The target was a tail terminator protein, with this sequence: MTTDPILFPDPQRATRDALRATLPAYGIDADVTMSRPSHTPGVPLARPHIRVRTGTPTRDTPASASALVRLTVFDRDEGAAMALAAKVEAILLAEASSSDVRSFGPVSGPVPGTDQDTGEPIALVTVQARLRPRHLRKE

The starting design was a 78-residue minibinder: DPYGGKLPDGVFADMYNTAKAKGDKEFQKLIQKLQTKAFFTNDDELMKKAFEEVKKYPPNSPESKEALRKFLEKEGII

Folding the sequences together gives this model.
């Protein structure tokens, strides 16, 4: 039995790190960051890019929290972006546990979109991260 | 609950796929404008507000489409 306060990890960094750790095993060579890709206009991206952003964690109880994770997948064309997004979603749902995230749950499969600044095709995925609690001990 | 308790991101994805299956290109574009704006600005409140307007009507009804259009116009997205 514990009476310690409970903390939750940063879901954005946790998801970025989980993807960086797992994607290479599936032969996926993609940049995983919290930012838009940097590239020269009119020149195809050298690598696919996955942008990870999260909403504010929501606590259901003092010991349970979740956060929405929004993934934006940039690739050379809409078909490539959608295919990569589908793989990324599948990988998260199947292999989701880490030191920080207990599991990922499905929210939205891939839908196509357009980067309004560059006109380039993207794919959008949303999952829900269920965060692992950490106990804050008194000294 | 006609939306099955789904979160806004999932609702709009389902509505997009239904609009695509029906060949409703205008509705597809309205949903895409909402989604890309929300993802690029990381704006949880935008998706929630859009859902509050749309959930007043059956999914993919003409009324839900008009509600989304009016919401996007009010927000300056279209």
């Amino acid at each position: 039995m514990t009476t310690d306060p409970i903390l939750f990890p940063d879901p954005q960094r946790a998801t970025r790190d989980a993807l960086r750790a797992t994607l290479p095993a599936y032969g996926i060579d993609a940049d995983v960051t919290m930012s838009r890709p940097s590239h020269t206009p009119g020149v195809p991206l050298a690598r696919p890019h996955i942008r990870v952003r999260t909403g504010t964690p929501t606590r259901d109880t003092p010991a349970s929290a979740s956060a929405l994770v929004r993934l934006t997948v940039f690739d050379r064309d809409e078909g490539a972006a959608m295919a990569l997004a589908a793989k990324v979603e599948a990988i998260l749902l199947a292999e989701a546990s880490s030191s920080d995230v207990r599991s990922f749950g499905p929210v939205s499969g891939p839908v196509p979109g357009t980067d309004q600044d560059t006109g380039e095709p993207i794919a959008l995925v949303t999952v829900q991260a269920r965060l692992r609690p950490r106990h804050l001990r008194k000294e | 609950d006609p939306y099955g308790g789904k979160l806004p991101d999932g609702v709009f994805a389902d509505m997009y796929n239904t609009a695509k299956a029906k060949g409703d290109k205008e509705f597809q574009k309205l949903i895409q404008k909402l989604q890309t704006k929300a993802f690029f600005t990381n704006d949880d409140e935008l998706m929630k507000k859009a859902f509050e307007e749309v959930k007043k009507y059956p999914p993919n009804s003409p009324e839900s489409k008009e509600a989304l259009r009016k919401f996007l116009e009010k927000e300056g997205i279209i």

The site lay mostly on the target's β-strands, where nonpolar side chains such as V107, V111, P112 and L124 sat alongside arginines R51, R53 and R70. The binder met this surface with three helices and nearby loops. All structures and binding outcomes described here came from computational prediction rather than experiment. Each variant was built on, and compared with, the best design so far, called the template.

## Variant 1: D9N, F39W

Binder D9, in helix 1, formed a salt bridge with target R70 and a hydrogen bond with T126. F39, in helix 2, rested against target R70, L71, L124 and V125. Together, D9N and F39W were predicted to impair binding severely. No reliable binding pose emerged, possibly because of the lost charge, the larger ring or both.

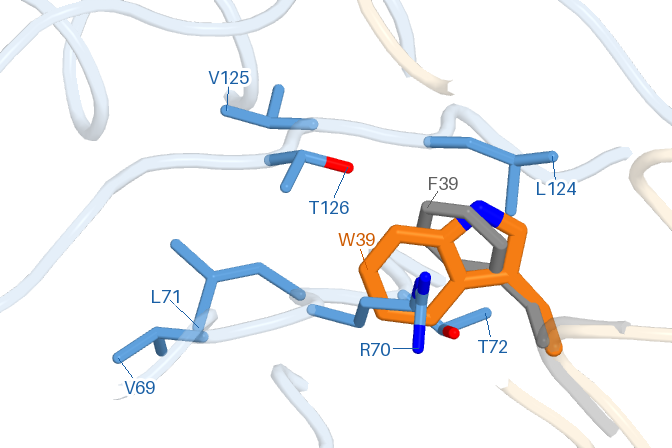
F39W overlaid on the template's pose, with the old side chain gray, the new one orange and target residues including R70, L71 and L124 blue. Only one of the repeated predictions is pictured each time, with dashes for its possible hydrogen bonds; only those that persist from model to model count as bonds in the text.

## Variant 2: L7V, F40H, D44E

Binder loop residue L7 touched target V107, F40 in helix 2 lay against target R36, T72, F74, D115 and I122, and D44 in helix 3 paired with target R70. The three mutations were expected to enhance affinity, and this variant became the template.

V7 only grazed the target, but H40 hydrogen-bonded to target R36, E44 to target T56, and the backbone of binder D43 to target R70. These polar contacts may have outweighed the lost packing.

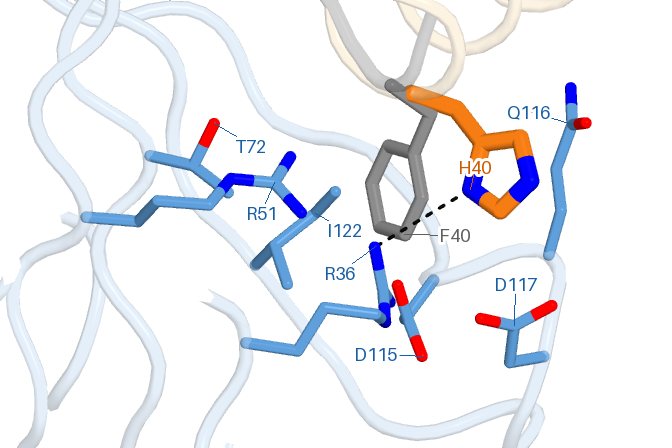
F40H among target R36, R51, Q116 and I122.

## Variant 3: H40F

H40F restored the starting residue in place of the histidine that contacted target R36 and Q116. It was predicted to impair binding sharply. F40 now met target P133, R134 and H135, outside the site, suggesting that the binder had moved. This template seemed to need a polar residue here.

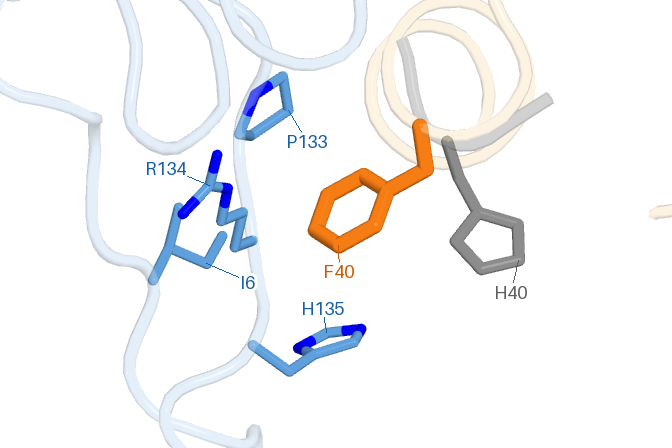
H40F near target P133, R134 and H135, with the old binder overlaid on the new pose.

## Variant 4: D9E

D9E lengthened the binder side chain linking target R70 and T126 by one carbon. This was expected to reduce affinity greatly. E9 kept the salt bridge but lost the hydrogen bond to T126, and binder D43 lost its bond to R70. In this template, reach apparently mattered as well as charge.

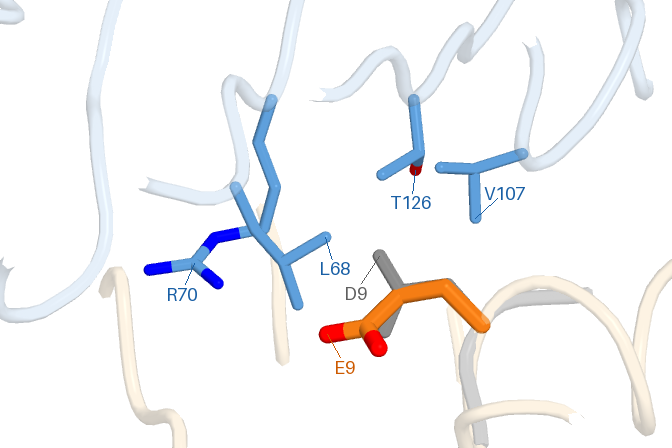
D9E beside target R70 and T126.

## Variant 5: F39H, E44S, M47V

Binder F39 lay on the target patch around L124, E44 contacted target G55 and T56, and M47 in helix 3 brushed target R70. The combination was predicted to impair binding. H39 hydrogen-bonded to target L71, T72 and T126, S44 bonded to target R70, and V47 stayed peripheral. Polar groups must shed water to form such bonds, so the exchange may not have paid.

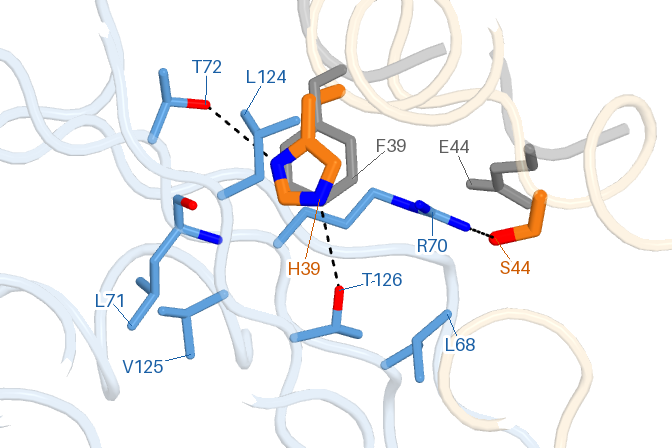
F39H and E44S with target R70, L71, T72 and T126.

## Variant 6: Y16M

In binder helix 1, Y16 leaned on target P112. Y16M alone was expected to reduce affinity drastically, and the binder could not be placed with confidence. Aromatic rings stack well on proline, and flexible methionine probably could not replace that flat face.

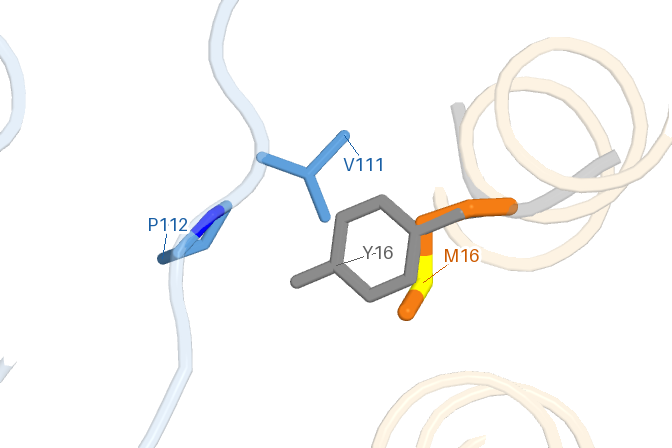
Y16M next to target V111 and P112.

## Variant 7: K37T, F39V, H40D

Along binder helix 2, K37 skimmed target Q116, F39 covered the L124 patch, and H40 bonded to target R36. Mutating all three was predicted to impair binding heavily. No dependable pose remained. Valine may have been too small to replace the ring, though its effect was not isolated.

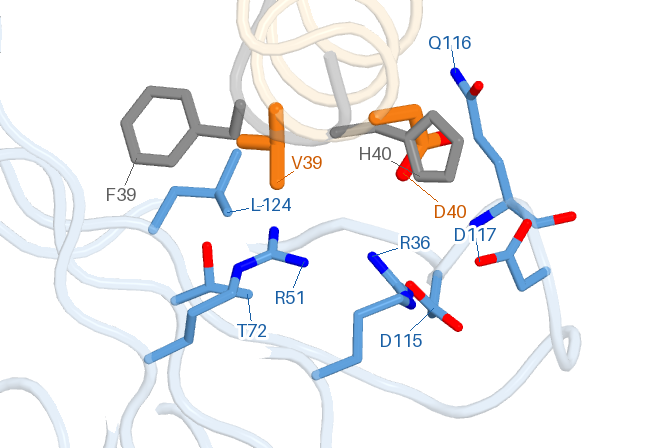
F39V and H40D overlaid on the template's pose, near target R36, D117 and L124.

## Variant 8: Q32N, T36Y, M47Y

In binder helix 2, Q32 hydrogen-bonded to the backbone of target P112 and T36 sat against target G113, while M47 in helix 3 lightly touched target R70. These mutations were expected to reduce affinity steeply. The pose became uncertain, perhaps because asparagine fell short of the backbone or the tyrosines crowded the interface.

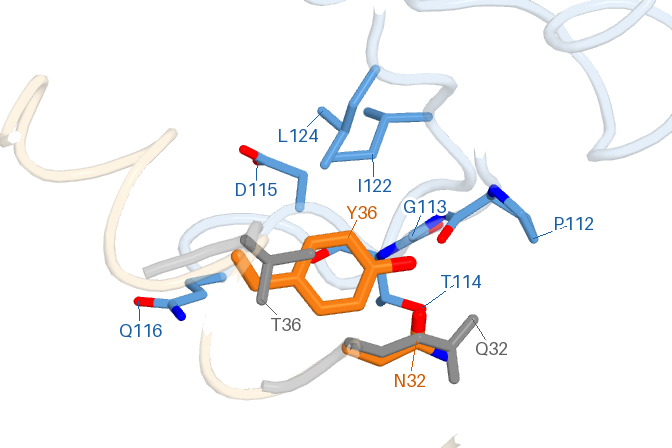
T36Y and Q32N overlaid on the template's pose, by target P112, G113 and T114.

## Variant 9: Q32M, A38E, F39L

Besides Q32 at target P112 and F39 at the L124 patch, this variant changed A38, a helix 2 residue just within reach of target R70. It was predicted to impair binding severely, leaving no trustworthy contacts to inspect. Losing the hydrogen-bonding amide, losing the ring or adding a charge could each have contributed.

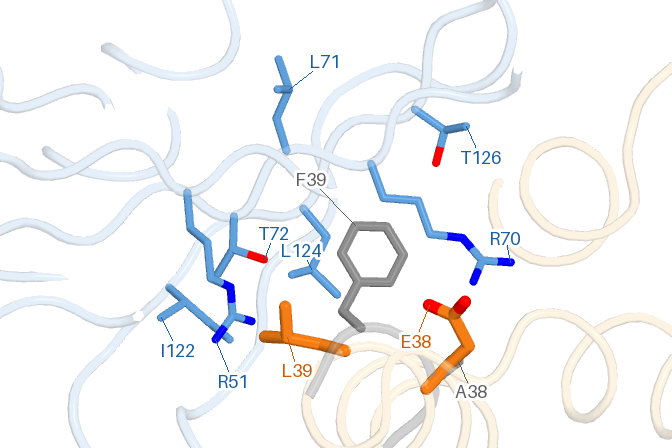
F39L and A38E overlaid on the template's pose, near target R70, L71 and L124.

## Variant 10: F39Y, N42S, E44K

Binder F39 occupied the L124 patch, loop residue N42 lay along target R53, and E44 bonded to target T56. The set was expected to reduce affinity greatly, and no convincing pose was found. An added hydroxyl may have fitted the patch poorly, and lysine brought positive charge toward an arginine-rich surface.

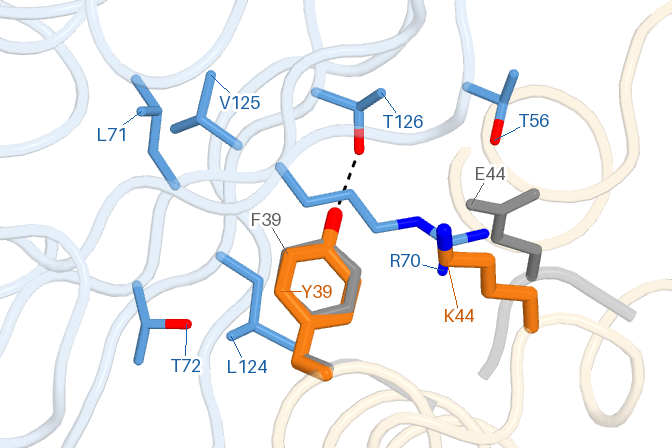
F39Y and E44K with target T56, R70 and L124.

## Variant 11: T36V, H40S

Binder T36 contacted target G113, and H40 reached target R36 and Q116. T36V with H40S was predicted to impair binding strongly. The binder's placement was unresolved, so the cost of removing threonine's hydroxyl could not be separated from that of shortening residue 40.

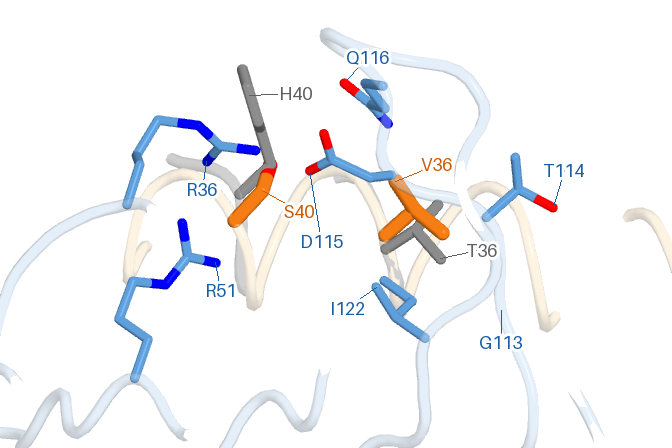
T36V and H40S overlaid on the template's pose, near target R36, G113 and Q116.

## Variant 12: V7L

Binder V7 made only glancing contact with target L68 and V107. V7L, a return to the starting residue, was predicted to improve binding and was carried forward. Leucine settled against V107, its extra length probably closing a gap between nonpolar surfaces.

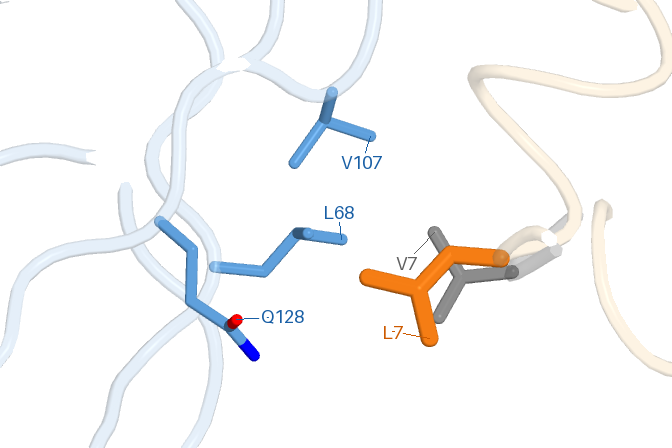
V7L beside target L68, V107 and Q128.

## Variant 13: Q35L, T36M

In the new template's helix 2, Q35 sat loosely by target V111 and L124, as did T36 by target G113, T114 and their neighbours. The pair of mutations was expected to enhance affinity, and both joined the template.

L35 rested on target V111, and M36 on target G113 and T114. Closer nonpolar packing likely helped, even as binder H40 lost touch with target Q116 and binder D43 with target R70.

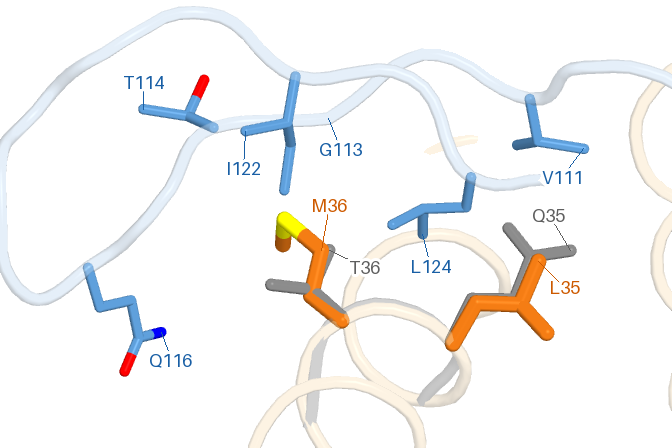
T36M and Q35L with target V111, G113 and T114.

## Variant 14: D9E, F39H, H40E

Binder D9 still linked target R70 and T126, and F39 covered the L124 patch, while H40 now bonded through its backbone to target R53. The mutations were predicted to leave binding about the same, so the template stayed.

E9 kept the salt bridge, H39 bonded to the backbone of target L71 and V125, and E40 approached the like-charged target D117. Gains elsewhere, including a bond from binder N42 to target R70, may have offset the costs.

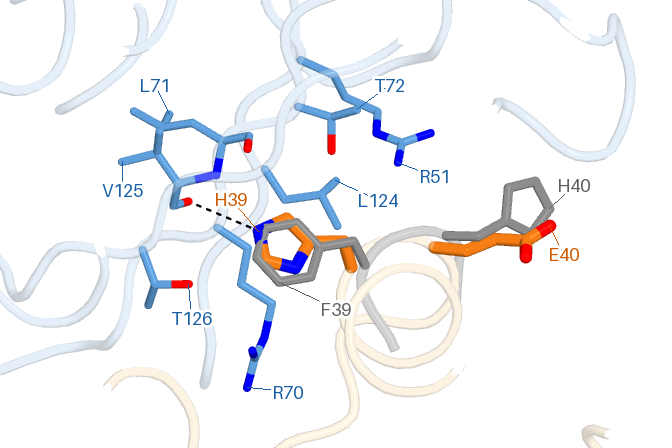
F39H and H40E among target R51, R70, L71 and V125.

## Variant 15: Q32G, N42T

Binder Q32 and N42 hydrogen-bonded to the target backbone at P112 and T54, respectively. Replacing both was expected to reduce affinity sharply. G32 made no lasting contact and T42 only brushed target R53, suggesting that one or both bonds had helped anchor the binder.

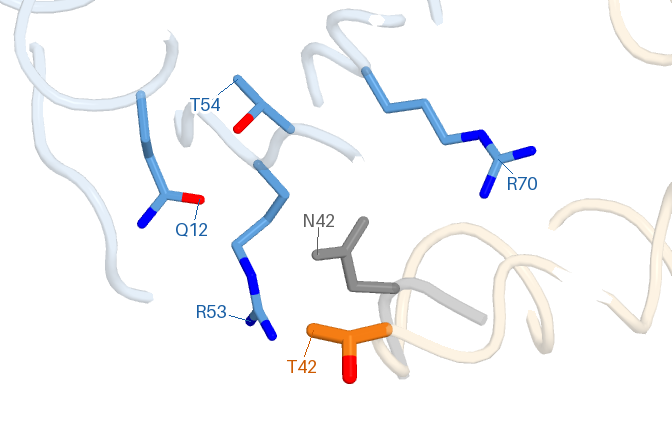
N42T near target R53, T54 and R70.

## Variant 16: I31L, H40E, E44N

Binder I31 in helix 2 had no consistent target contact, H40's backbone bonded to target R53, and E44 touched target G55. Affinity was expected to stay roughly level, and the mutations were not kept. L31 remained uninvolved, while a bond from N44 to target R70 may have balanced repulsion between E40 and target D117.

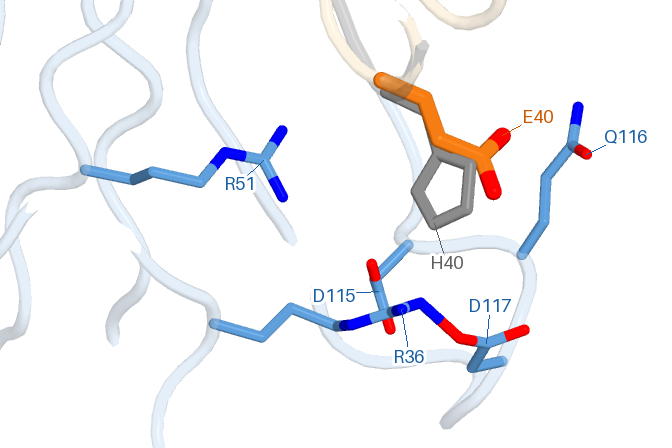
H40E with target R36, R51 and D117.

## Variant 17: D9E, H40E, D43S

This variant changed binder D9, at target R70 and T126, and H40, at target R53, along with loop residue D43, which grazed R70. Predicted binding was essentially unchanged, as was the template. E9 paired with target R70, and S43 stayed marginal. E40 formed a salt bridge with target R36 but sat near D117, so attraction and repulsion may have cancelled.

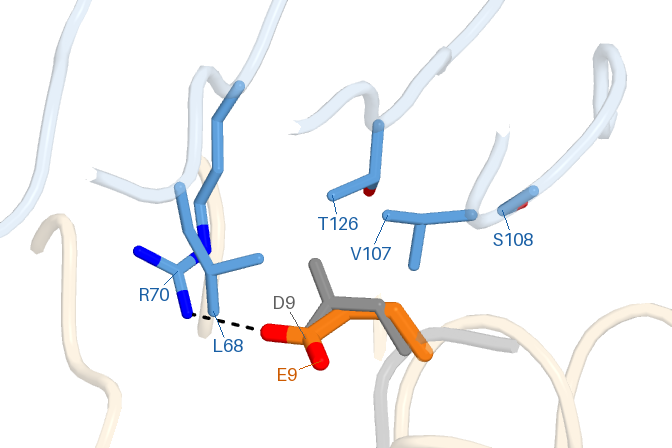
D9E alongside target R70, V107 and T126.

## Variant 18: D9E, H40E, M47I

The same mutations at binder positions 9 and 40 came here with M47I, at a residue that scarcely touched target R70. This combination was predicted to impair binding severely. The binder adopted a different pose, with E9 paired to target R102, E40 near target H135 and I47 making no stable contact. M47's slight original contact did not explain so large a change.

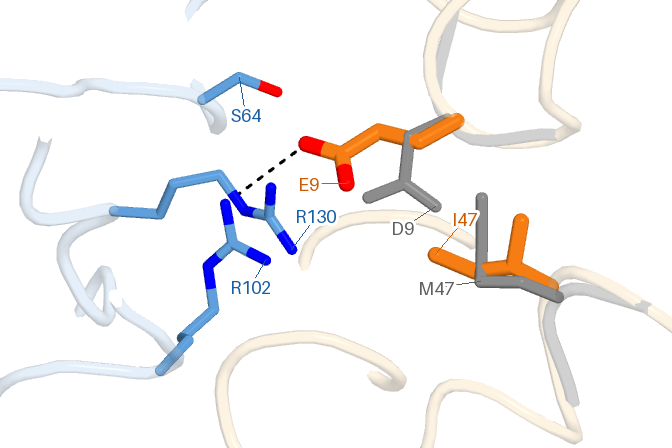
D9E and M47I near target S64, R102 and R130, with the old binder overlaid on the new pose.

## Variant 19: Q32W

Q32W replaced the binder amide bonded to the backbone of target P112 with a large aromatic group. It was expected to reduce affinity. W32 spread across target P112, G113, T114, I122 and L124 and bonded to the T114 backbone. However, binder Y16, L35 and M36 lost their packing on target P112, V111 and G113, respectively, so the ring seemed to gain contacts at its neighbours' expense.

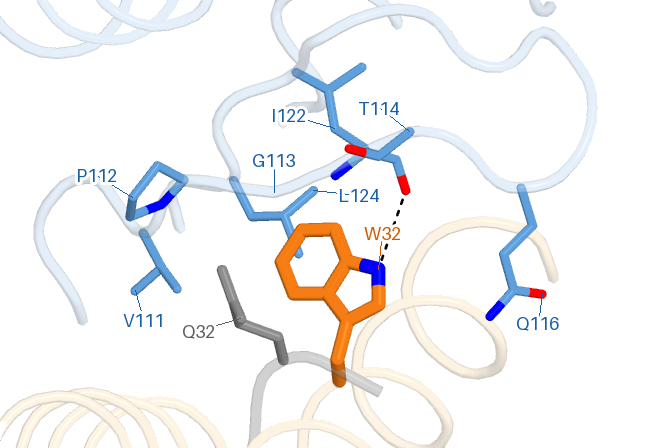
Q32W among target V111, P112, G113 and T114.

## What the predictions favored

The best design was variant 13, which carried Q35L, T36M, F40H and D44E and was predicted to bind far better than the start: DPYGGKLPDGVFADMYNTAKAKGDKEFQKLIQKLLMKAFHTNDEELMKKAFEEVKKYPPNSPESKEALRKFLEKEGII

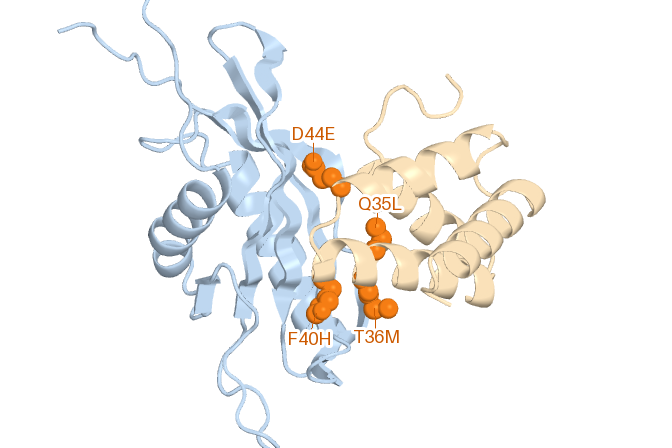
The final complex, with the target pale blue, the binder pale orange and side chains that differ from the start as orange spheres.

The predictions favored a binder with well-fitted packing: leucine at 7 for target V107, tyrosine at 16 for target P112, and leucine and methionine together at 35 and 36 for the target stretch from V111 to T114. Phenylalanine at 39 suited the target's L124 patch. Only histidine replaced it without a predicted loss, and only in one combination, though every replacement came with other mutations.

Around that core, they favored aspartate at binder position 9 for target R70 and T126, with glutamine at 32 and asparagine at 42 reaching the target backbone. Position 40 did best as histidine and tolerated glutamate in some combinations. Glutamate was retained at 44, although asparagine was also tolerated alongside other mutations.

The predictions argued against losing the ring at binder position 16, shortening residue 7, and putting phenylalanine at 40 or tryptophan at 32. Glutamate at 9 was risky, with an effect that depended on its company. Extra contacts alone did not ensure better predicted binding, especially when they displaced existing ones.